# Tuning a nanobody against a four-helix bundle

The target is a four-helix bundle protein from a Bacteroidota bacterium: MAKIENEFVKVFKKRTKKFAIETLKLCDELPYNQNSTRIISNQLGRSASSVAANYRAACVSRSDREFVSKVSISIEEGDESCFWLEVLDEGDFYADKGKIKSLLDEADQITRVISRSRQTMWKKLNLKP

The starting binder is a 112-residue nanobody: EVQLVESGGGLVQAGGSLRLSCVASGITVSDSFLAWYRQPPGNERDWVATIFDKTIFYADSVKGRFTVSRDNAKNTLYLQMNSLEPEDTATYYCWDLDNDIWGQGTLVTVSS

Structure prediction before any mutation:
């Protein structure tokens, strides 16, 4: 099963990395001389990068339980990325609303895929006390 | 009980097209994490494509030639295969990742 999914995992890892890069580029456009945007830039940059990094770590995990642990972090960071993107949008801290909405949709899609993958593995582990 | 039934395989000449169907029961294809895999003769199963929600992923070897779609009214997943090559010869399976259920497969033979 893990071997059969190797190419999908490769494609999905690339997509999470692209999300991190595009989000970091948005973060670089935020003014750091304002407390609000400095906070958002730091937190969103960290959380978006963490999604990609933890998913990558999950892919080299040595057990199904380690996989679940790593993707759980990725899911939490994905949800946090959604939160900070919503803050940018609703607080009017960034002019390009289309870019925010695009990244928010991407964060949601990535998080949903990772969440479903964890659910599947969780069911597998519940059959092995 | 989840069941997946593939159909539409057959013999086709190189450069031709074929559409495979995967009829599902026990799940709703629009809400499911589904994939197409293929097993070339004497080889392991290879990933072809995955669909979940609005997102579709393709293996590099089929990108631009193969298209995944759904018909929610018929609860059916499709694989449209264009520009077929002899290397596409395989038994094609649909897979429900959530329940770890495979169909029985449908054979595609691409002749040169």
């Amino acid at each position: 099963m893990a071997k059969i999914e190797n190419e999908f995992v490769k494609v999905f890892k690339k997509r999470t990395k692209k999300f991190a890069i595009e989000t970091l580029k948005l973060c670089d456009e935020l003014p750091y001389n304002q407390n609000s945007t400095r906070i958002i830039s730091n937190q969103l940059g960290r959380s978006a990068s963490s999604v990609a990094a933890n998913y990558r770590a999950a892919c080299v995990s040595r057990s199904d339980r380690e996989f679940v642990s790593k993707v759980s972090i990725s899911i939490e960071e994905g949800d946090e990325s959604c939160f900070w993107l919503e803050v940018l949008d609703e607080g009017d801290f960034y002019a390009d609303k289309g870019k925010i909405k695009s990244l928010l949709d991407e964060a949601d899609q990535i998080t949903r895929v990772i969440s479903r993958s964890r659910q599947t593995m969780w069911k597998k582990l519940n059959l092995k006390p | 009980e989840v069941q997946l039934v593939e159909s539409g395989g057959g013999l086709v000449q190189a450069g031709g097209s074929l559409r495979l169907s995967c009829v599902a029961s026990g799940i709703t294809v629009s809400d499911s994490f589904l994939a197409w895999y293929r097993q070339p003769p004497g080889n392991e199963r290879d990933w072809v494509a995955t669909i979940f929600d609005k997102t579709i992923f393709y293996a590099d070897s089929v990108k631009g030639r193969f298209t995944v779609s759904r018909d929610n009214a018929k609860n059916t997943l499709y694989l449209q295969m264009n520009s077929l090559e002899p290397e596409d010869t395989a038994t094609y399976y649909c897979w429900d990742l959530d329940n770890d259920i495979w169909g029985q497969g449908t054979l595609v033979t691409v002749s040169s």

The site is a helical surface formed from the two ends of the target chain. One stretch offers hydrophobic I4, F8, V11 and F12, and the other, from D105 to K123, is rich in charged and polar residues. The nanobody meets them with its framework and its three binding loops, CDR1, CDR2 and CDR3. Numbering is sequential along each chain rather than by an antibody scheme.

Every structure and effect on binding here comes from computation, not experiment. Each design adds mutations to the best one so far, called the reference, and is compared with it.

## S32→Y and D98→G

Binder S32, in CDR1, grazes target R116. D98, in CDR3, forms a salt bridge with R116 and a hydrogen bond with target T120. If we make S32→Y and D98→G, do we lose affinity?

Result: Yes, predicted affinity falls sharply. No reliable bound structure emerges, so there are no new contacts to inspect. Losing the salt bridge and adding a bulky ring are both plausible causes.

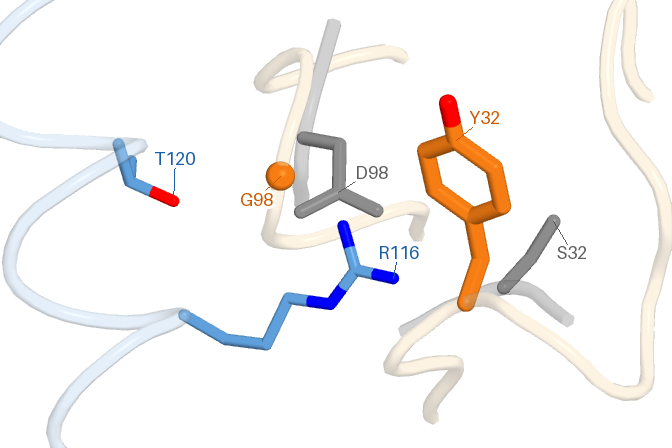
Binder D98→G and S32→Y near target R116 and T120, with old side chains gray, new ones orange and target residues blue. Only one of the repeated predictions is pictured each time, with dashes for its possible hydrogen bonds; a bond that most other predictions lack is treated as absent in the text.

## K54→R

Binder K54, in CDR2, has no lasting contact with the target. What does K54→R do to affinity?

Result: It raises predicted affinity greatly, and this design becomes the reference. R54 forms salt bridges with target D105 and D108, hydrogen-bonds to the D105 backbone and lies against Q109. Lysine has the same charge, so the gain probably comes from arginine's reach and its broad guanidinium group, which can engage several oxygens at once. That apparently outweighs the nearby positive charge of target R112.

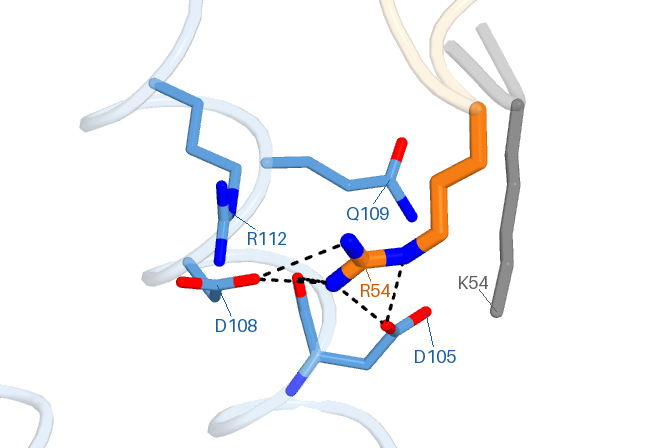
Binder K54→R with target D105, D108, Q109 and R112.

## I56→L and D98→L

Binder I56, in CDR2, only brushes target R15, while D98 holds target R116 and T120. With I56→L and D98→L, would the binder hold on more firmly?

Result: No, much less firmly in the model. L56 makes a backbone hydrogen bond to R15. L98 rests on target Q119 and T120 and makes a backbone hydrogen bond to K123, and binder F33 gains contact with target F8 and V113. These additions may not repay the lost salt bridge, though either mutation could be responsible.

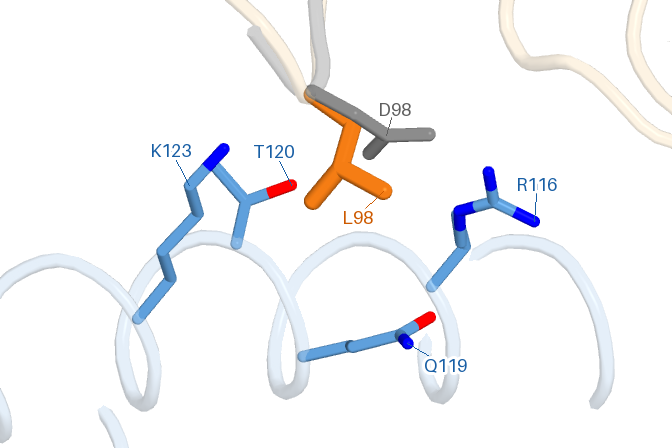
Binder D98→L with target R116, Q119, T120 and K123.

## D98→L

Now the leucine comes alone, again replacing the binder aspartate that bonds with target R116 and T120. Would the D98→L variant bind better or worse than the reference?

Result: Far worse, by prediction. L98 leans only on T120, and binder F57 loses contact with target V11. In this background, leucine seems to give up polar bonds for too little packing.

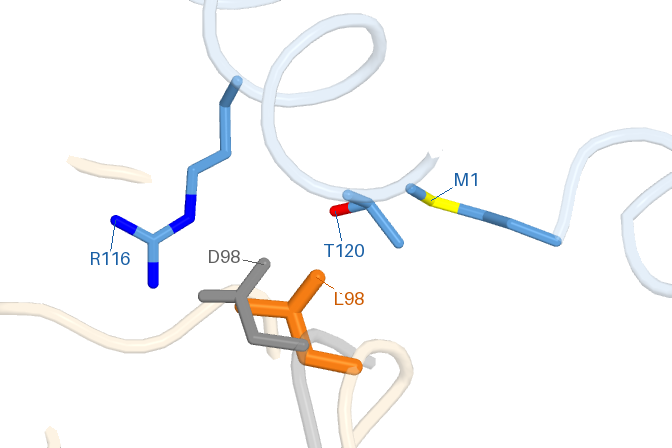
Binder D98→L with target M1, R116 and T120.

## F33→M and L97→D

Binder F33, in CDR1, lies against target R116, and L97, in CDR3, just reaches target T120. Do F33→M and L97→D leave the target more firmly bound?

Result: Yes, the modelled hold is firmer, and this is the new reference. M33 keeps R116 and also reaches target F8, perhaps because its flexible chain fits where a rigid ring does not. D97 still only skims T120, and binder D98 loses its hydrogen bond there. Neither mutation can be credited separately.

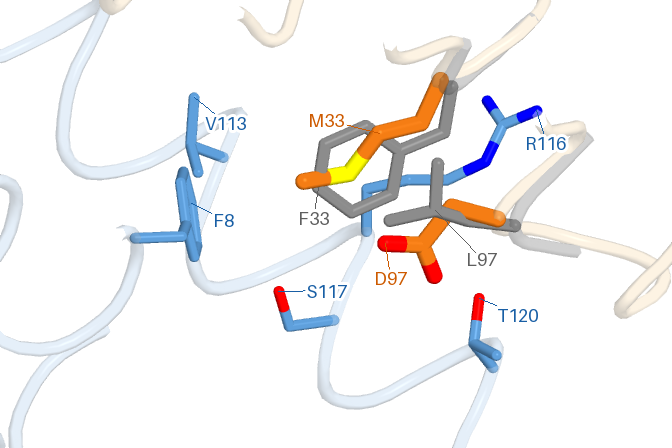
Binder F33→M and L97→D with target F8, V113, R116, S117 and T120.

## R54→Q and Y58→F

Binder R54 bridges target D105 and D108, while Y58 makes glancing contact with target V11. Do R54→Q and Y58→F cost us affinity?

Result: Yes, predicted affinity drops steeply. Q54 merely brushes target Q109, binder T55 loses target V113, and F58 sits much as tyrosine did. The likelier culprit is glutamine, which is shorter than arginine and has no charge to offer the aspartates.

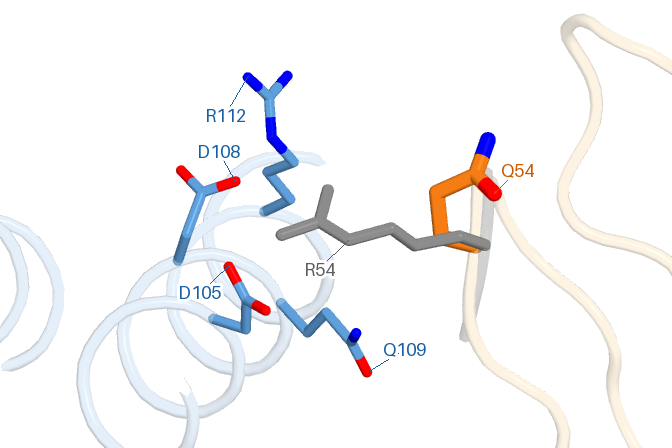
Binder R54→Q with target D105, D108, Q109 and R112.

## D53→A and D98→Q

Binder D53, in CDR2, forms a salt bridge with target R112, as D98 does with target R116. How do D53→A and D98→Q affect affinity?

Result: They greatly reduce computed affinity. A53 has no stable partner. Q98 hydrogen-bonds to R116, packs against it and target Q119, and makes a backbone hydrogen bond to K123. Binder D97 and N99 gain hydrogen bonds to target T120 and K123, respectively. Even so, removing the acidic partners of both arginines probably costs more than these contacts return.

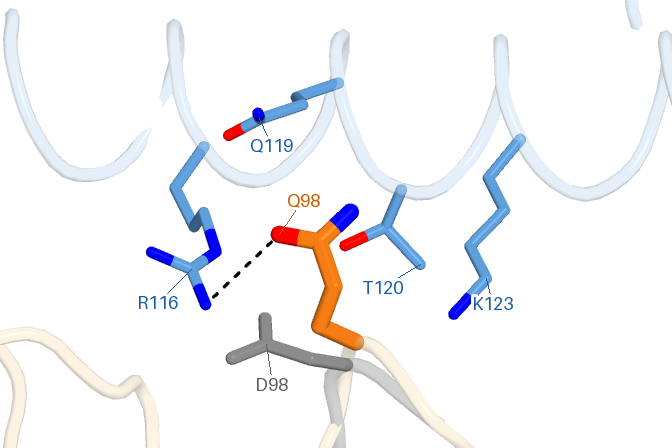
Binder D98→Q with target R116, Q119, T120 and K123.

## D53→E and D98→L

The same binder aspartates, paired with target R112 and R116, get different replacements. Would D53→E and D98→L give a firmer grip?

Result: Yes, the predicted grip is firmer, and the reference now takes both mutations. E53 preserves the R112 salt bridge. L98 nestles against target R116, Q119, T120 and K123, with a backbone hydrogen bond to K123. Binder D97 now packs against and hydrogen-bonds to T120, and N99 hydrogen-bonds to K123.

Leucine at 98 fared badly earlier, but here it accompanies M33, D97 and E53. These may let CDR3 settle so that leucine lies along the hydrocarbon stems of the target's long side chains. The separate contributions of E53 and L98 remain unknown.

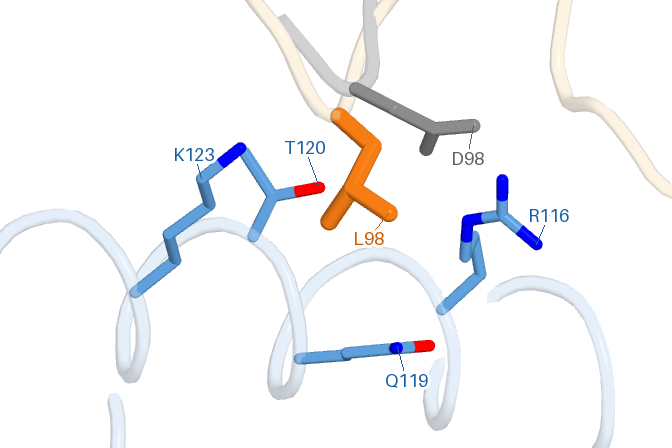
Binder D98→L with target R116, Q119, T120 and K123.

## F52→Y

Binder F52, in CDR2, sits against target R112, V113 and R116. Would the F52→Y variant bind better or worse?

Result: Neither; predicted binding is about the same, and the reference keeps F52. Tyrosine touches the same residues, suggesting that the ring does the work and the hydroxyl adds little.

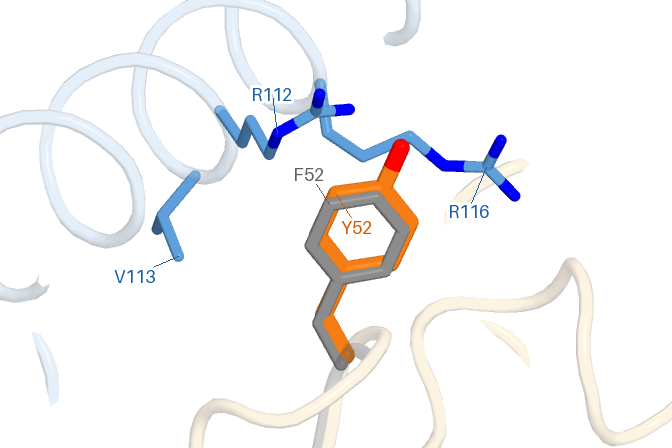
Binder F52→Y with target R112, V113 and R116.

## R54→Y and D97→S

Binder R54 engages target D105, D108 and Q109, and D97 hydrogen-bonds to target T120. Do R54→Y and D97→S leave the target held more tightly?

Result: No, far less tightly in the model. Y54 finds no steady partner, and S97 hardly reaches T120. Binder T55 also loses target V113, I56 loses a backbone hydrogen bond to target R15, and L98 loses packing against target K123. Both loops appear to loosen.

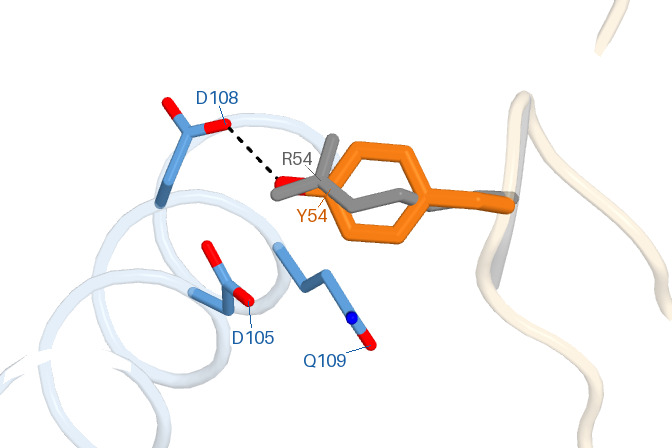
Binder R54→Y with target D105, D108 and Q109.

## R54→T and D97→S

Again binder R54, paired with target D105 and D108, changes alongside D97, which bonds to target T120. If we make R54→T and D97→S, does affinity fall?

Result: Yes, predicted affinity falls a long way. T54 hydrogen-bonds to target Q109, a likely poor trade for the salt bridges, and S97 only grazes T120. Binder T55 loses packing on target Q109 and V113, and I56 loses its bond to target R15. The serine's share of the loss cannot be separated out.

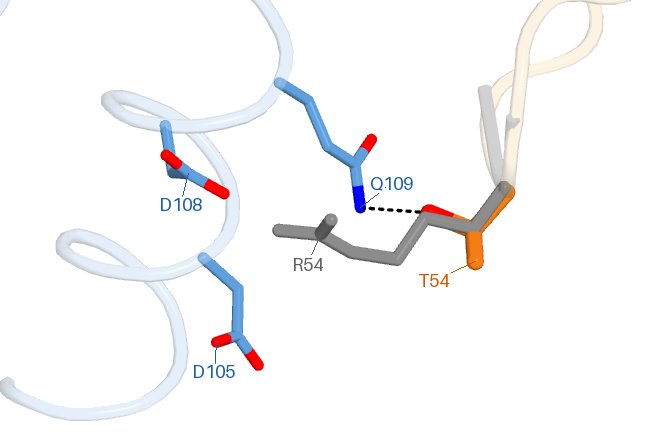
Binder R54→T with target D105, D108 and Q109.

## D31→S and R54→I

Binder D31, in CDR1, makes a backbone hydrogen bond to target R116, and R54 holds the target's D105 and D108. What do D31→S and R54→I do to affinity?

Result: They reduce it severely in the prediction, which yields no dependable complex. Serine could in principle keep a backbone bond, whereas isoleucine cannot pair with aspartates. That points toward position 54, though without contacts to confirm it.

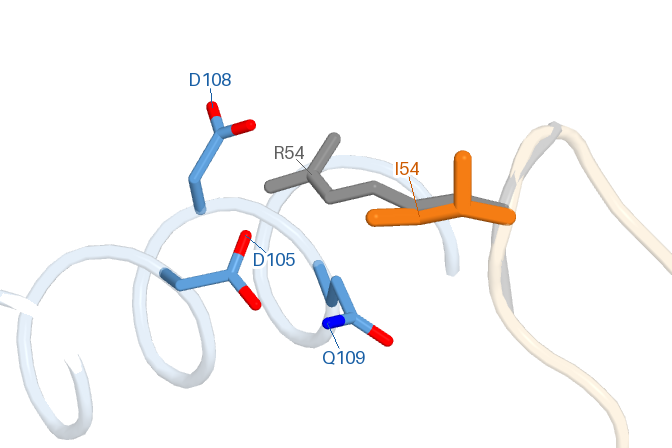
Binder R54→I, with the variant laid onto the earlier design's pose, beside target D105, D108 and Q109.

## R54→F

Here binder R54, with its contacts to target D105, D108 and Q109, is the only residue changed. Would R54→F hold the target more firmly?

Result: No, the modelled hold is weaker. F54 just brushes Q109, binder T55 stops packing against that residue, and I56 loses its bond to target R15. This isolated change suggests that bulk cannot replace arginine's polar bonds, and that R54 helps seat its CDR2 neighbours.

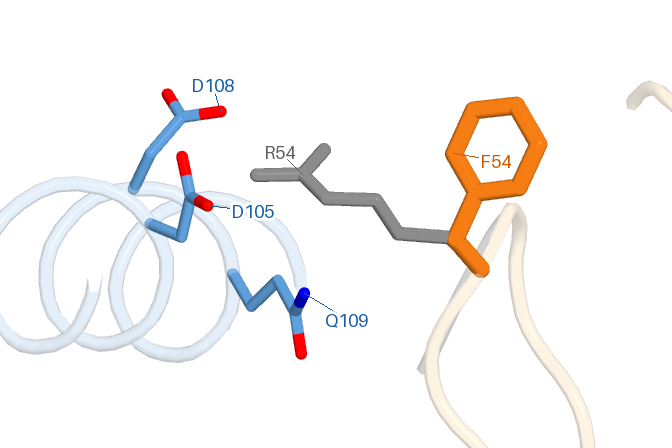
Binder R54→F with target D105, D108 and Q109.

## S32→Y and F57→I

Binder S32 skims target R116, while F57, in CDR2, covers target F8, V11, F12, R15 and V113. Would S32→Y with F57→I bind better or worse than the reference?

Result: Much worse, as computed. Y32 still only skims R116, and I57 keeps F8, V11 and F12 but loses R15 and V113. Binder E53, R54 and T55 gain hydrogen bonds to target Q109, while R54 loses its bond to the D105 backbone and T55 its packing on Q109. Isoleucine may be too small to span both helices, although Y32, present in an earlier poor design too, could contribute.

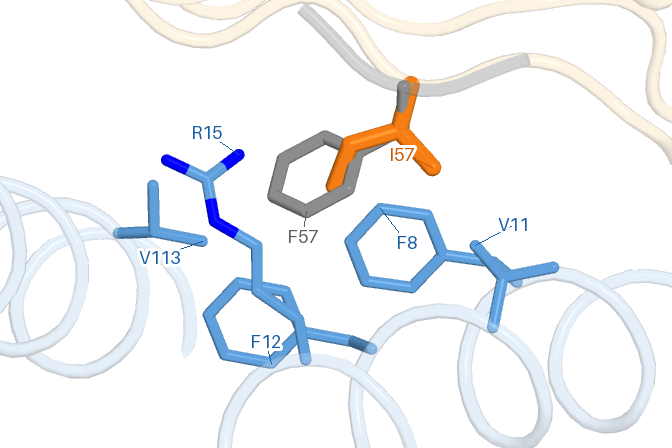
Binder F57→I with target F8, V11, F12, R15 and V113.

## F52→I and Y58→R

Binder F52 packs against target R112, V113 and R116, and Y58 lightly touches target V11. Do F52→I and Y58→R leave the target more firmly bound?

Result: No, predicted binding is far weaker. I52 keeps V113 and R116 but loses R112, while R58 remains marginal. A flat ring probably lies against arginines better than a branched chain does, which fits tyrosine's tolerance here. The new charge at 58 may also play a part.

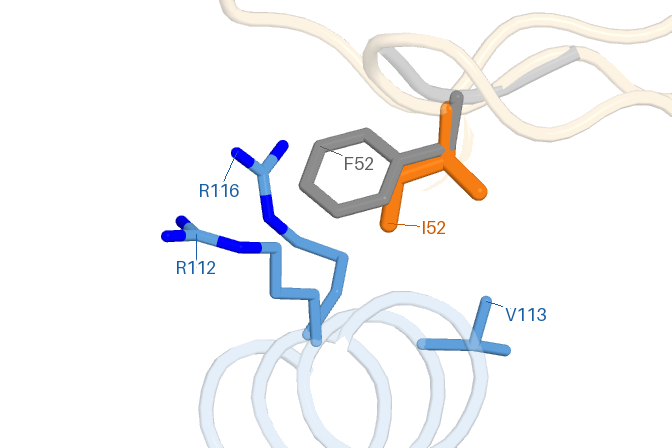
Binder F52→I with target R112, V113 and R116.

## S32→E and N99→E

Binder S32 is in slight contact with target R116, and N99, in CDR3, hydrogen-bonds to target K123. If we make S32→E and N99→E, do we lose affinity?

Result: No, predicted affinity is about level, and the reference stands. E32 forms a salt bridge with R116 and E99 with K123. Such pairs may gain little when water already solvates the charges well.

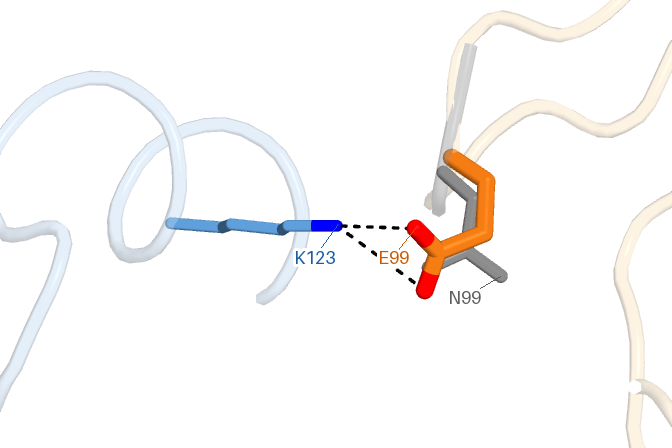
Binder N99→E with target K123.

## R54→Y and T55→D

Binder R54 bridges target D105 and D108. Its neighbour T55 hydrogen-bonds to target Q109 and packs against Q109 and V113. What do R54→Y and T55→D do to affinity?

Result: They lower predicted affinity considerably. Y54 hydrogen-bonds to Q109 and rests on it, and D55 stays against Q109 and forms a salt bridge with target R15. But the contacts with D105 and D108 vanish, as does position 55's with V113. Binder I56 loses its bond to R15, and F57 loses target V11. The new salt bridge seemingly cannot offset all this.

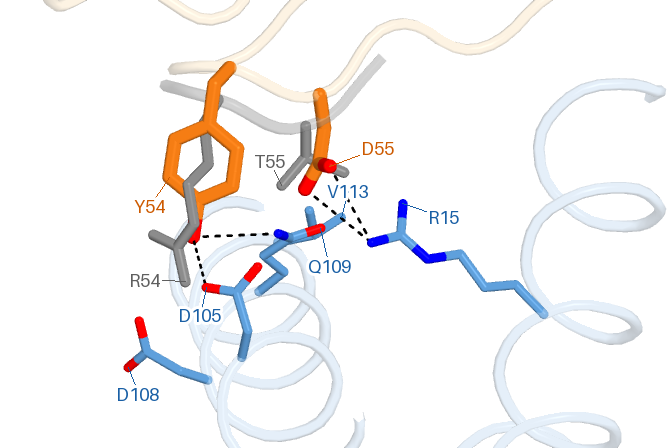
Binder R54→Y and T55→D with target R15, D105, D108, Q109 and V113.

## The final design

The best design carries F33→M, D53→E, K54→R, L97→D and D98→L. It is predicted to bind far better than the start, with a confidently modelled interface.

Its sequence is: EVQLVESGGGLVQAGGSLRLSCVASGITVSDSMLAWYRQPPGNERDWVATIFERTIFYADSVKGRFTVSRDNAKNTLYLQMNSLEPEDTATYYCWDDLNDIWGQGTLVTVSS

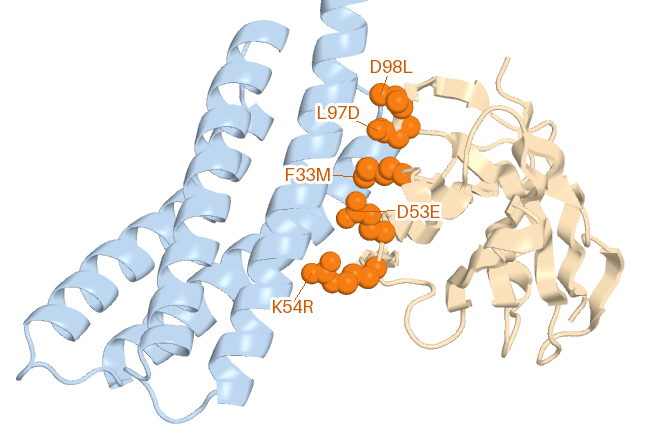
The final complex, with the target pale blue, the binder pale orange and side chains that differ from the start as orange spheres.

## What this target wants from a binder

Above all, the predictions favor arginine at binder position 54, facing target D105 and D108. Lysine does much worse, and so does phenylalanine to a lesser degree; every other replacement also belongs to a poorer design.

They also favor aromatic rings at binder 52, against target R112, V113 and R116, and at 57, across the patch around target F8 and F12. An acid at 53 suits target R112. These preferences are less certain, because the unfavorable substitutions came in pairs. Binder framework residues Y37, E44, R45 and W47 cover the target from K3 to V11, but were never varied.

Binder M33, D97 and L98 are favored as a set alongside E53, with methionine reaching target F8 and CDR3 lying along target R116 to K123. Leucine at 98 should not be transplanted alone, since without those partners it is predicted to do much worse than aspartate.

The predictions argue against removing arginine at 54, shrinking the rings to isoleucine, or stripping the acids from 53 and 98 together. Extra salt bridges at 32 and 99 bring no clear predicted gain, so keeping the central contacts well seated appears to matter more than adding new ones around them.